Researcher: How does a nanobody grip a surface where helices mix leucines with charged side chains, next to exposed backbone? The target is an ATP-binding protein from Mesorhizobium.

Target sequence: MVQNVLVLLLGFPGVGKLTIARELGAALPARVIDNHWINNPILALLADDGLGKLPDAVWEQTAKVRQAILDTIATLCAPAANFIFTNSGIQEDARSLASYEQLKDASDRRRALFVPVRLLCDEDELVRRVTSPTRRDRLKSIDPEAARQRSRMASVLDPKHPNSLTVDVTAISVEEATEKIHEHVKGLVALSVSDTIVP

Starting nanobody: QVQLQESGGGLVQAGGSLRLSCAASGSTSSINGMGWYRQAPGKEREFVAAISRSGSAVYADSVKGRFTISRDNAKNTVYLQMNSLKPEDTAVYYCAVLSNDPPRLRYWGQGTQVTVSS

Folding the sequences together gives this model.
């Protein structure tokens, strides 16, 4: 029985994070919280100036939304509930690390099994995926050249967490990636077999 | 904060038996589950078996009926009795524990080689 697990899927845009999250969420089961859904309440209010970097103050507001969601999970949600979060997670980005620490803190407060997962994909395959018309990740505009440059110039956040898993999804299907993650979670749960009485 | 030392690996003929041991030291009062994983050359590490402090055991399907996990809480030691060994059981076997301090963190041993010849 998988209970009180918080999975964090980290990977560059286009790698299939949300699709994997939905399949894994059906299997655990778990509630899926996509990073875009956290940010969009704030981002949708901003005028489209079409140019440039958003002010730090915008990201301060999205962090408050994330914290409210995490506080709800830590204090109000059913103790046995499972959750899956998605995030791009860029190693070279302080905001990515701060978001990771928010999630880890909430997991600790709830005494959850925290499972960060890095999804890696080779440059050429990632570019192919972001240009595919059938990709579910097309909901956000993903420039193929931005995807190529990100793959060359940045790394997926490596949290060094003892429970973490790294999966290279270049040559495997969403179903195969989901199964690898699900087996990893079940292995960790097996180590946590409780001595407490099950209701 | 927890250190794990595996022993008992080696070379054995198919159909034979081995018994692995893993002793935990350090912050052992915080240990909850103890178990075994394995990794064959060119493959990913996979779950084998785990046992709770109270003795409730879980096994991977591939080893059910052939492997038996047990633990001695006084010695903070977990054992894996492996019977009816097959060449596909050849792997490095890793001891794993889950600690409650810090909460729900997994620790690994260095591994012990098991080789099953045909």
């Amino acid at each position: 029985m998988v209970q009180n697990v918080l999975v964090l899927l980290l990977g560059f845009p286009g790698v299939g994070k949300l699709t994997i999250a939905r399949e894994l969420g059906a299997a655990l089961p778990a509630r899926v919280i996509d990073n875009h859904w956290i940010n969009n309440p704030i981002l949708a209010l901003l005028a489209d100036d079409g140019l440039g970097k958003l002010p730090d103050a915008v990201w301060e507001q999205t962090a408050k939304v994330r914290q409210a969601i995490l506080d709800t999970i830590a204090t109000l949600c059913a103790p046995a509930a499972n959750f899956i979060f998605t995030n791009s997670g860029i190693q070279e980005d302080a905001r990515s690390l701060a978001s990771y620490e928010q999630l880890k803190d909430a997991s600790d407060r709830r005494r959850a099994l925290f499972v960060p997962v890095r999804l890696l994909c080779d440059e050429d395959e990632l570019v192919r995926r972001v240009t595919s018309p059938t990709r579910r990740d097309r909901l956000k505009s993903i420039d193929p050249e931005a995807a190529r440059q990100r793959s060359r110039m940045a790394s997926v956040l490596d949290p060094k967490h003892p429970n973490s898993l790294t999966v290279d999804v270049t040559a495997i299907s969403v179903e195969e990636a989901t199964e690898k993650i699900h087996e990893h979670v079940k292995g960790l749960v097996a180590l946590s077999v409780s001595d407490t009485i099950v209701p | 904060q927890v250190q794990l030392q595996e022993s008992g690996g080696g070379l054995v003929q198919a159909g034979g038996s081995l018994r692995l041991s893993c002793a935990a030291s350090g912050s052992t009062s915080s240990i909850n589950g103890m178990g075994w994983y394995r990794q064959a050359p060119g493959k990913e590490r996979e779950f084998v078996a785990a046992i709770s402090r109270s003795g409730s055991a879980v096994y991977a399907d591939s080893v059910k009926g052939r492997f038996t996990i047990s633990r001695d809480n006084a010695k903070n030691t977990v054992y894996l009795q492996m019977n009816s060994l097959k060449p596909e059981d050849t792997a490095v076997y890793y001891c794993a524990v889950l600690s409650n301090d810090p909460p729900r963190l997994r620790y690994w041993g260095q591994g012990t080689q098991v080789t099953v010849s045909s």

Modeller: It must cover the greasy parts without leaving polar groups unpartnered. All structures and outcomes here are computed, and none comes from a binding experiment. Numbering is sequential along each chain, and each step is compared with the parent, the best design so far.

Researcher: What about S52N in the binder's CDR2, where serine rests against target Val193?

Modeller: It underperforms in silico and is dropped. No reliable pose emerges; perhaps the larger amide fits poorly there.

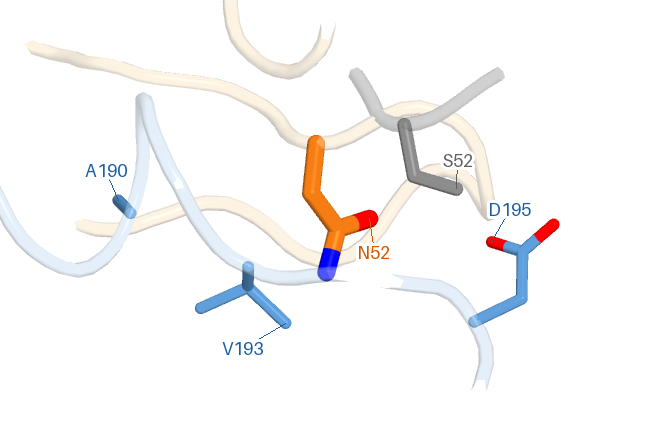
S52N near target Ala190, Val193 and Asp195, with the old side chain gray, the new one orange and target residues blue. Here and below, any dashes link polar atoms that lie close in one sampled model; the text goes by what most predictions agree on, which may be fewer bonds.

Researcher: And S52A+R106L? In CDR3, Arg106 lies against target Leu188 and Leu191 and hydrogen-bonds to the backbone of Pro162 and, through its own backbone, to Asn163.

Modeller: The pair outperforms the start in silico and becomes the parent. Ala52 grazes target Asp195, while Leu106 keeps the Asn163 bond and contacts Pro162, Asn163 and Leu188. Leucine plausibly suits this partly nonpolar patch, though this step cannot apportion credit.

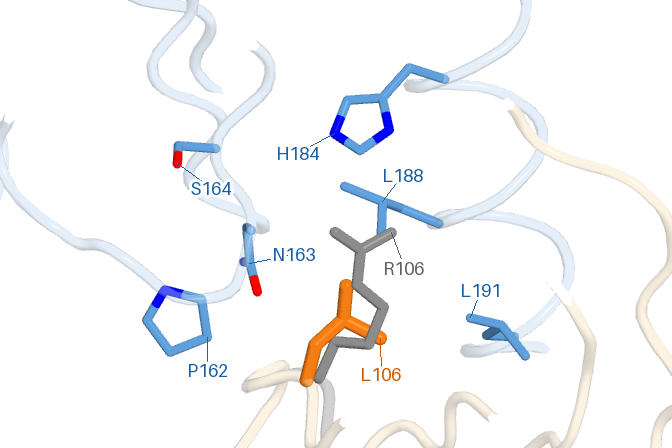
R106L among target Pro162, Asn163, Leu188 and Leu191.

Researcher: Gly33 in CDR1 makes a backbone-to-backbone hydrogen bond with target Leu191. What does G33H do?

Modeller: It underperforms badly in silico, with no dependable pose. The ring may crowd a place where the two backbones meet.

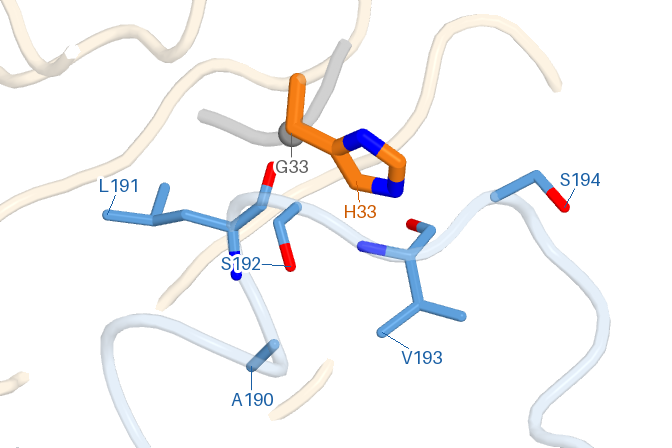
G33H beside target Ala190, Leu191 and Ser192.

Researcher: How about L98V? That CDR3 leucine touches target Leu191 and Ser192.

Modeller: The variant is about level in silico, so the parent stays. Valine reaches both residues, suggesting that a shorter hydrophobic side chain suffices.

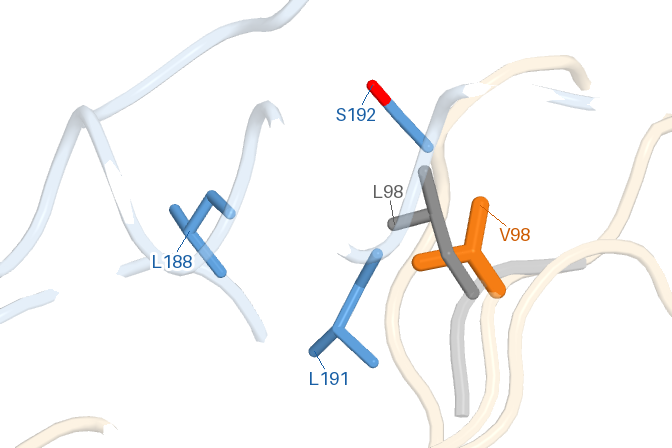
L98V with target Leu188, Leu191 and Ser192.

Researcher: Pro102 in CDR3 has no consistent target contact. How does P102E fare?

Modeller: It outperforms the parent in silico by a wide margin and is carried forward. Glu102 settles against target Arg111, and binder Arg104 gains a hydrogen bond to that residue's backbone. Opposite charges probably help, although no salt bridge is predicted; removing proline may also let the loop adjust.

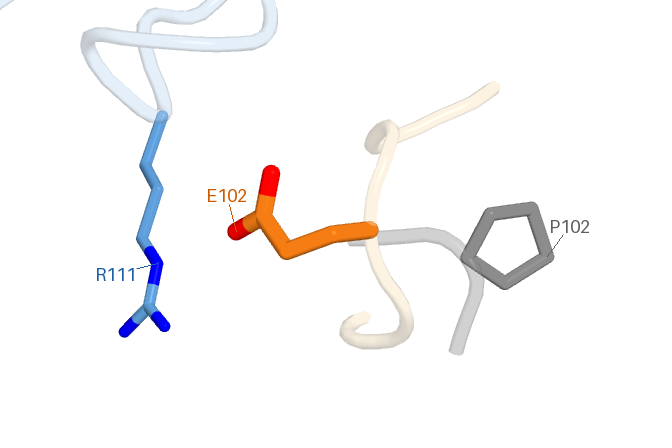
P102E next to target Arg111.

Researcher: Take S56R+R104V. Ser56 in CDR2 lacks a regular partner. Arg104 has that Arg111 bond, leans on target Leu113 and bonds through its backbone to Asn163.

Modeller: In silico, this pair underperforms heavily and yields no trustworthy pose. Valine cannot make arginine's side-chain hydrogen bonds, but the added Arg56 could also be responsible.

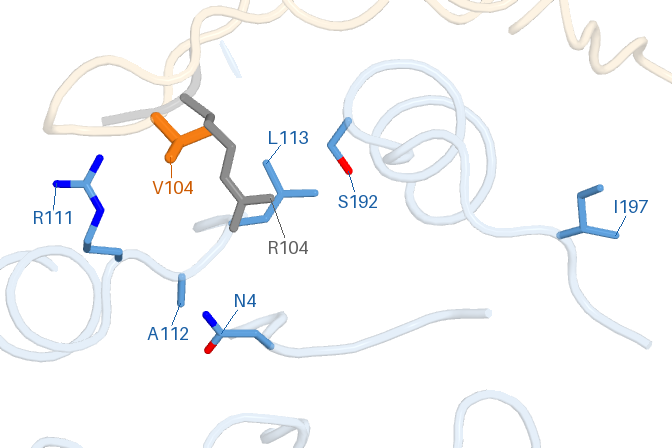
R104V near target Arg111, Ala112 and Leu113.

Researcher: What happens with A50W, where the CDR2 alanine sits against target Leu191?

Modeller: It falls far short, underperforming in silico without a settled pose. An indole is probably too big to fit against the target helix.

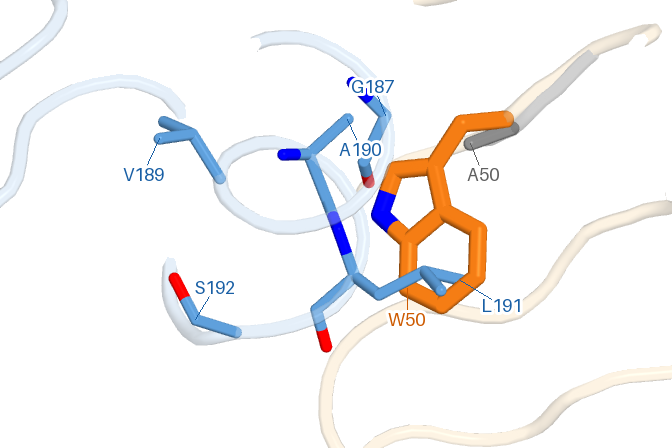
A50W laid onto the parent's pose, by target Gly187, Ala190 and Leu191.

Researcher: And L106R? Leu106 now contacts target Leu188 and keeps its backbone bond to Asn163.

Modeller: Restoring arginine underperforms sharply in silico, and the pose becomes uncertain. That supports leucine in this parent, perhaps because it covers Leu188 without bringing a charge. The start accommodated arginine, so context seems to matter.

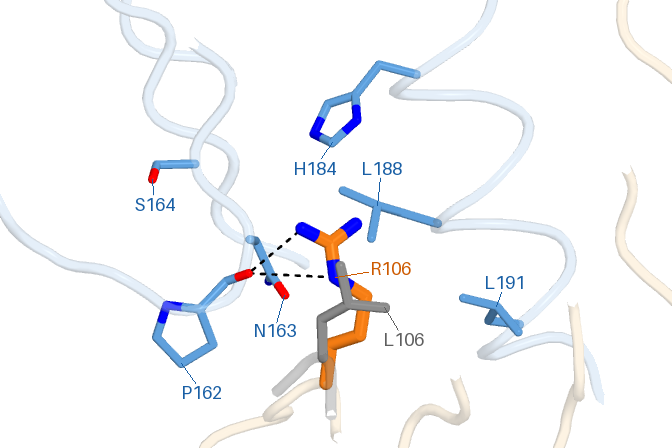
L106R among target Pro162, Asn163 and Leu188.

Researcher: Gly35, at the end of CDR1, only brushes target Leu191. What comes of G35D?

Modeller: A large loss: it underperforms in silico, with no convincing pose. Burying a carboxylate beside leucine would likely be costly.

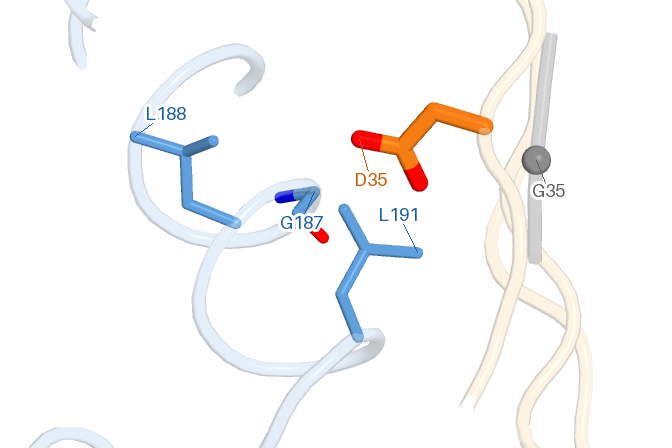
G35D facing target Gly187, Leu188 and Leu191.

Researcher: Ala96, at the base of CDR3, also just grazes target Leu191. What about A96P?

Modeller: The two are roughly tied in silico, and the parent remains. Proline makes the same slight contact, so this position seems to contribute little directly.

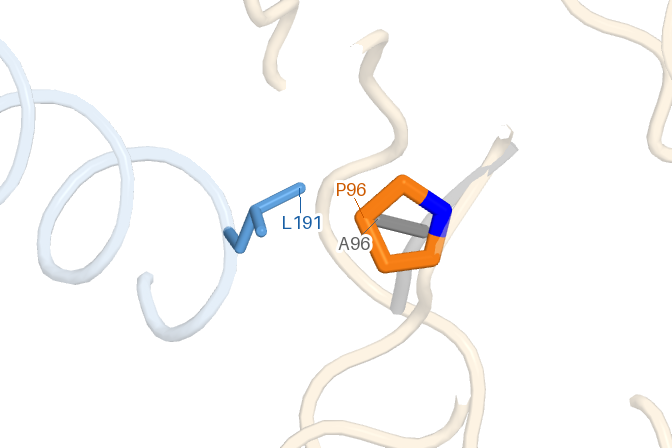
A96P near target Leu191.

Researcher: Consider G33I+L106S, replacing the glycine bonded to target Leu191 and the leucine that meets Leu188 and Asn163.

Modeller: Together they greatly underperform in silico, and no pose is credible. Branched isoleucine may obstruct the backbone pairing, and serine offers little nonpolar surface. Either could explain it.

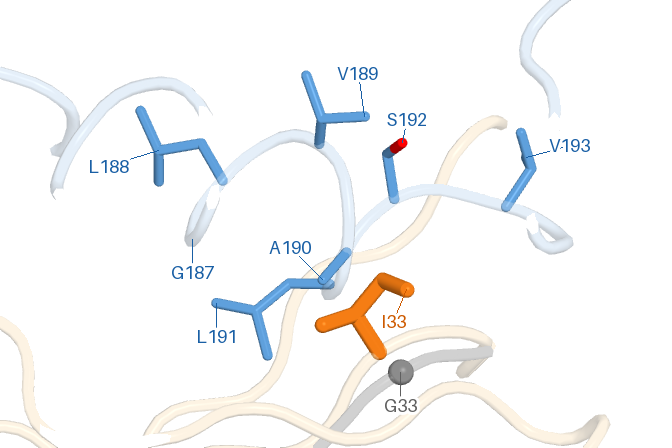
G33I laid onto the parent's pose, with target Ala190, Leu191 and Ser192.

Researcher: What does G35K do to glycine's faint contact with target Leu191?

Modeller: It underperforms in silico, again by a lot. The nanobody adopts a different pose, with Lys35 touching target Leu51 and hydrogen-bonding to its backbone. Presumably the original site cannot house a long, charged side chain.

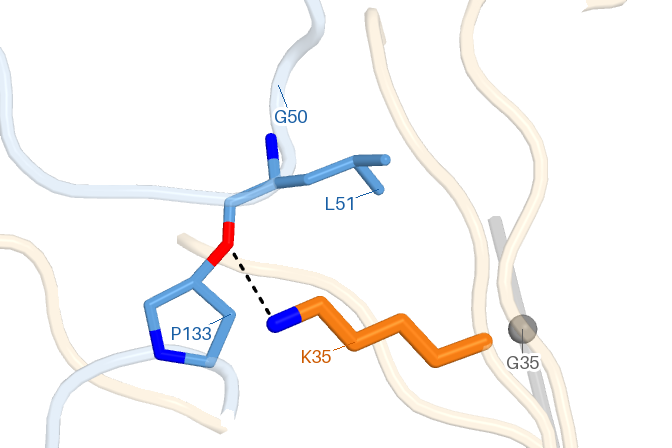
G35K with the parent laid onto the new pose, near target Gly50, Leu51 and Pro133.

Researcher: How about G33N+V58I? Gly33 pairs with target Leu191's backbone, and Val58 in CDR2 rests on Ala190.

Modeller: They roughly match the parent in silico and are not kept. Asn33 hydrogen-bonds to Ala190's backbone and touches Leu191, while Ile58 only skims Ala190. Binder Glu44 gains a salt bridge with target Lys180, but Asn32 loses its bond to target Ser192. Glycine is therefore not indispensable; asparagine may compensate with its own hydrogen bond.

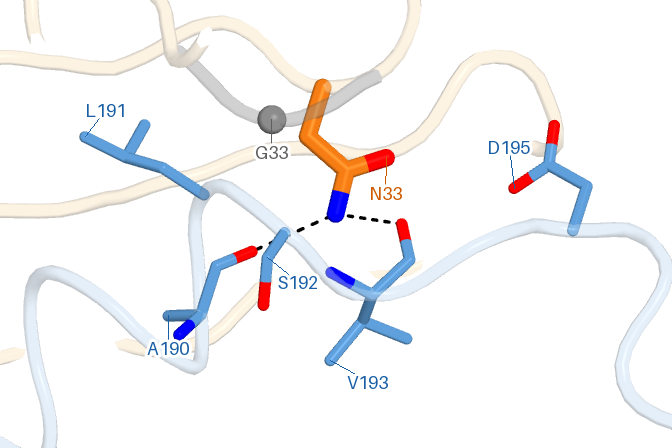
G33N beside target Ala190, Leu191 and Ser192.

Researcher: And A52I+L106N? Ala52 lightly touches target Ala190 and Asp195; Leu106 still meets Leu188 and Asn163.

Modeller: This combination underperforms severely in silico, leaving the pose unresolved. Crowding at 52 and lost nonpolar contact at 106 both fit earlier steps, but cannot be separated.

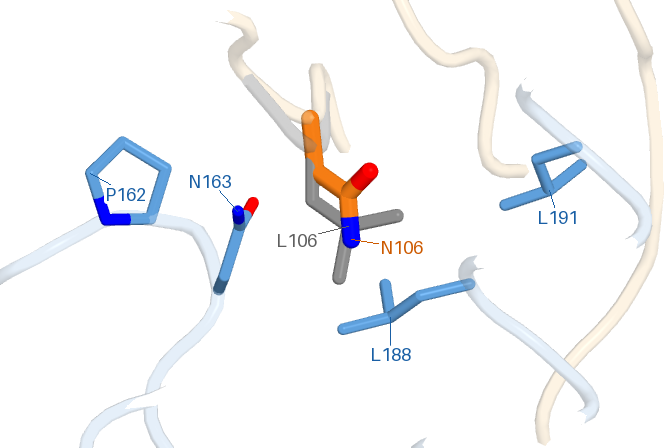
L106N among target Pro162, Asn163, Leu188 and Leu191.

Researcher: What about R104L alone, given arginine's contacts with target Arg111, Leu113 and Asn163?

Modeller: By a wide margin, it underperforms in silico. Leucine retains the Leu113 contact and the backbone bond to Asn163 but loses the bond to Arg111. That suggests arginine's polar tip matters, consistent with the valine variant.

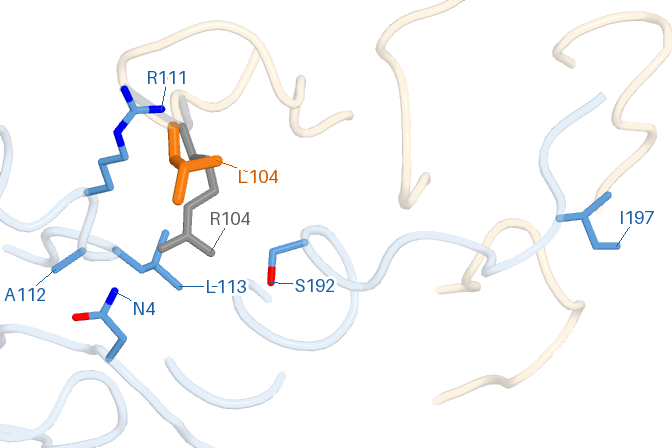
R104L near target Arg111, Ala112 and Leu113.

Researcher: How does G35S fare, where glycine scarcely reaches target Leu191?

Modeller: It strongly outperforms the parent in silico and replaces it. Ser35 sits against Leu191. Elsewhere, binder Leu106 regains contact with target Asn163 and Trp108 bonds to target Pro162's backbone, although Ala50 leaves Leu191. A small, uncharged side chain seems to fill space that aspartate and lysine cannot.

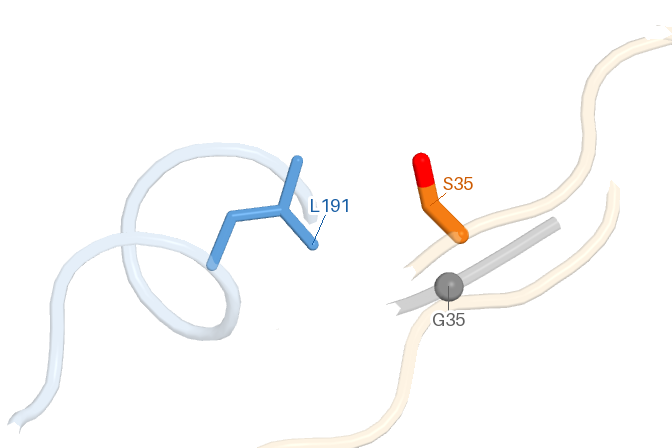
G35S beside target Leu191.

Researcher: Which design comes out best overall?

Modeller: The one carrying G35S+S52A+P102E+R106L, which far outperforms the start in silico and has a confidently predicted interface.

Final nanobody: QVQLQESGGGLVQAGGSLRLSCAASGSTSSINGMSWYRQAPGKEREFVAAIARSGSAVYADSVKGRFTISRDNAKNTVYLQMNSLKPEDTAVYYCAVLSNDEPRLLYWGQGTQVTVSS

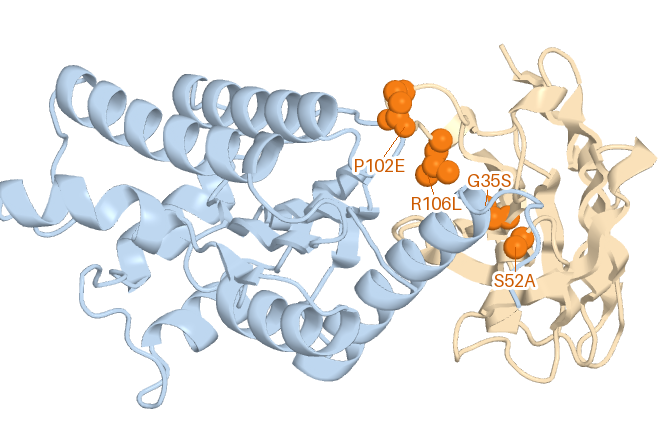
The final complex, with the target pale blue, the binder pale orange and side chains that differ from the start as orange spheres.

Researcher: So what does this target want from a binder?

Modeller: The predictions favor a close fit around target Leu191: backbone pairing from Gly33, a small neutral serine at 35, and leucine or valine at 98. Alanines at 50 and 52 suit this arrangement. In CDR3 they favor glutamate at 102 beside target Arg111, arginine at 104 bonding to that residue's backbone, and leucine at 106 against Pro162 and Leu188. The backbones of 104 and 106 both bond to target Asn163. In the framework, Tyr37 meets target His184, and Glu46 pairs with Lys180.

They disfavor charge at 35, large rings at 33 and 50, asparagine at 52, leucine at 104 and a return to arginine at 106. Smaller polar residues at 106 also look unpromising, though those appear only alongside other replacements.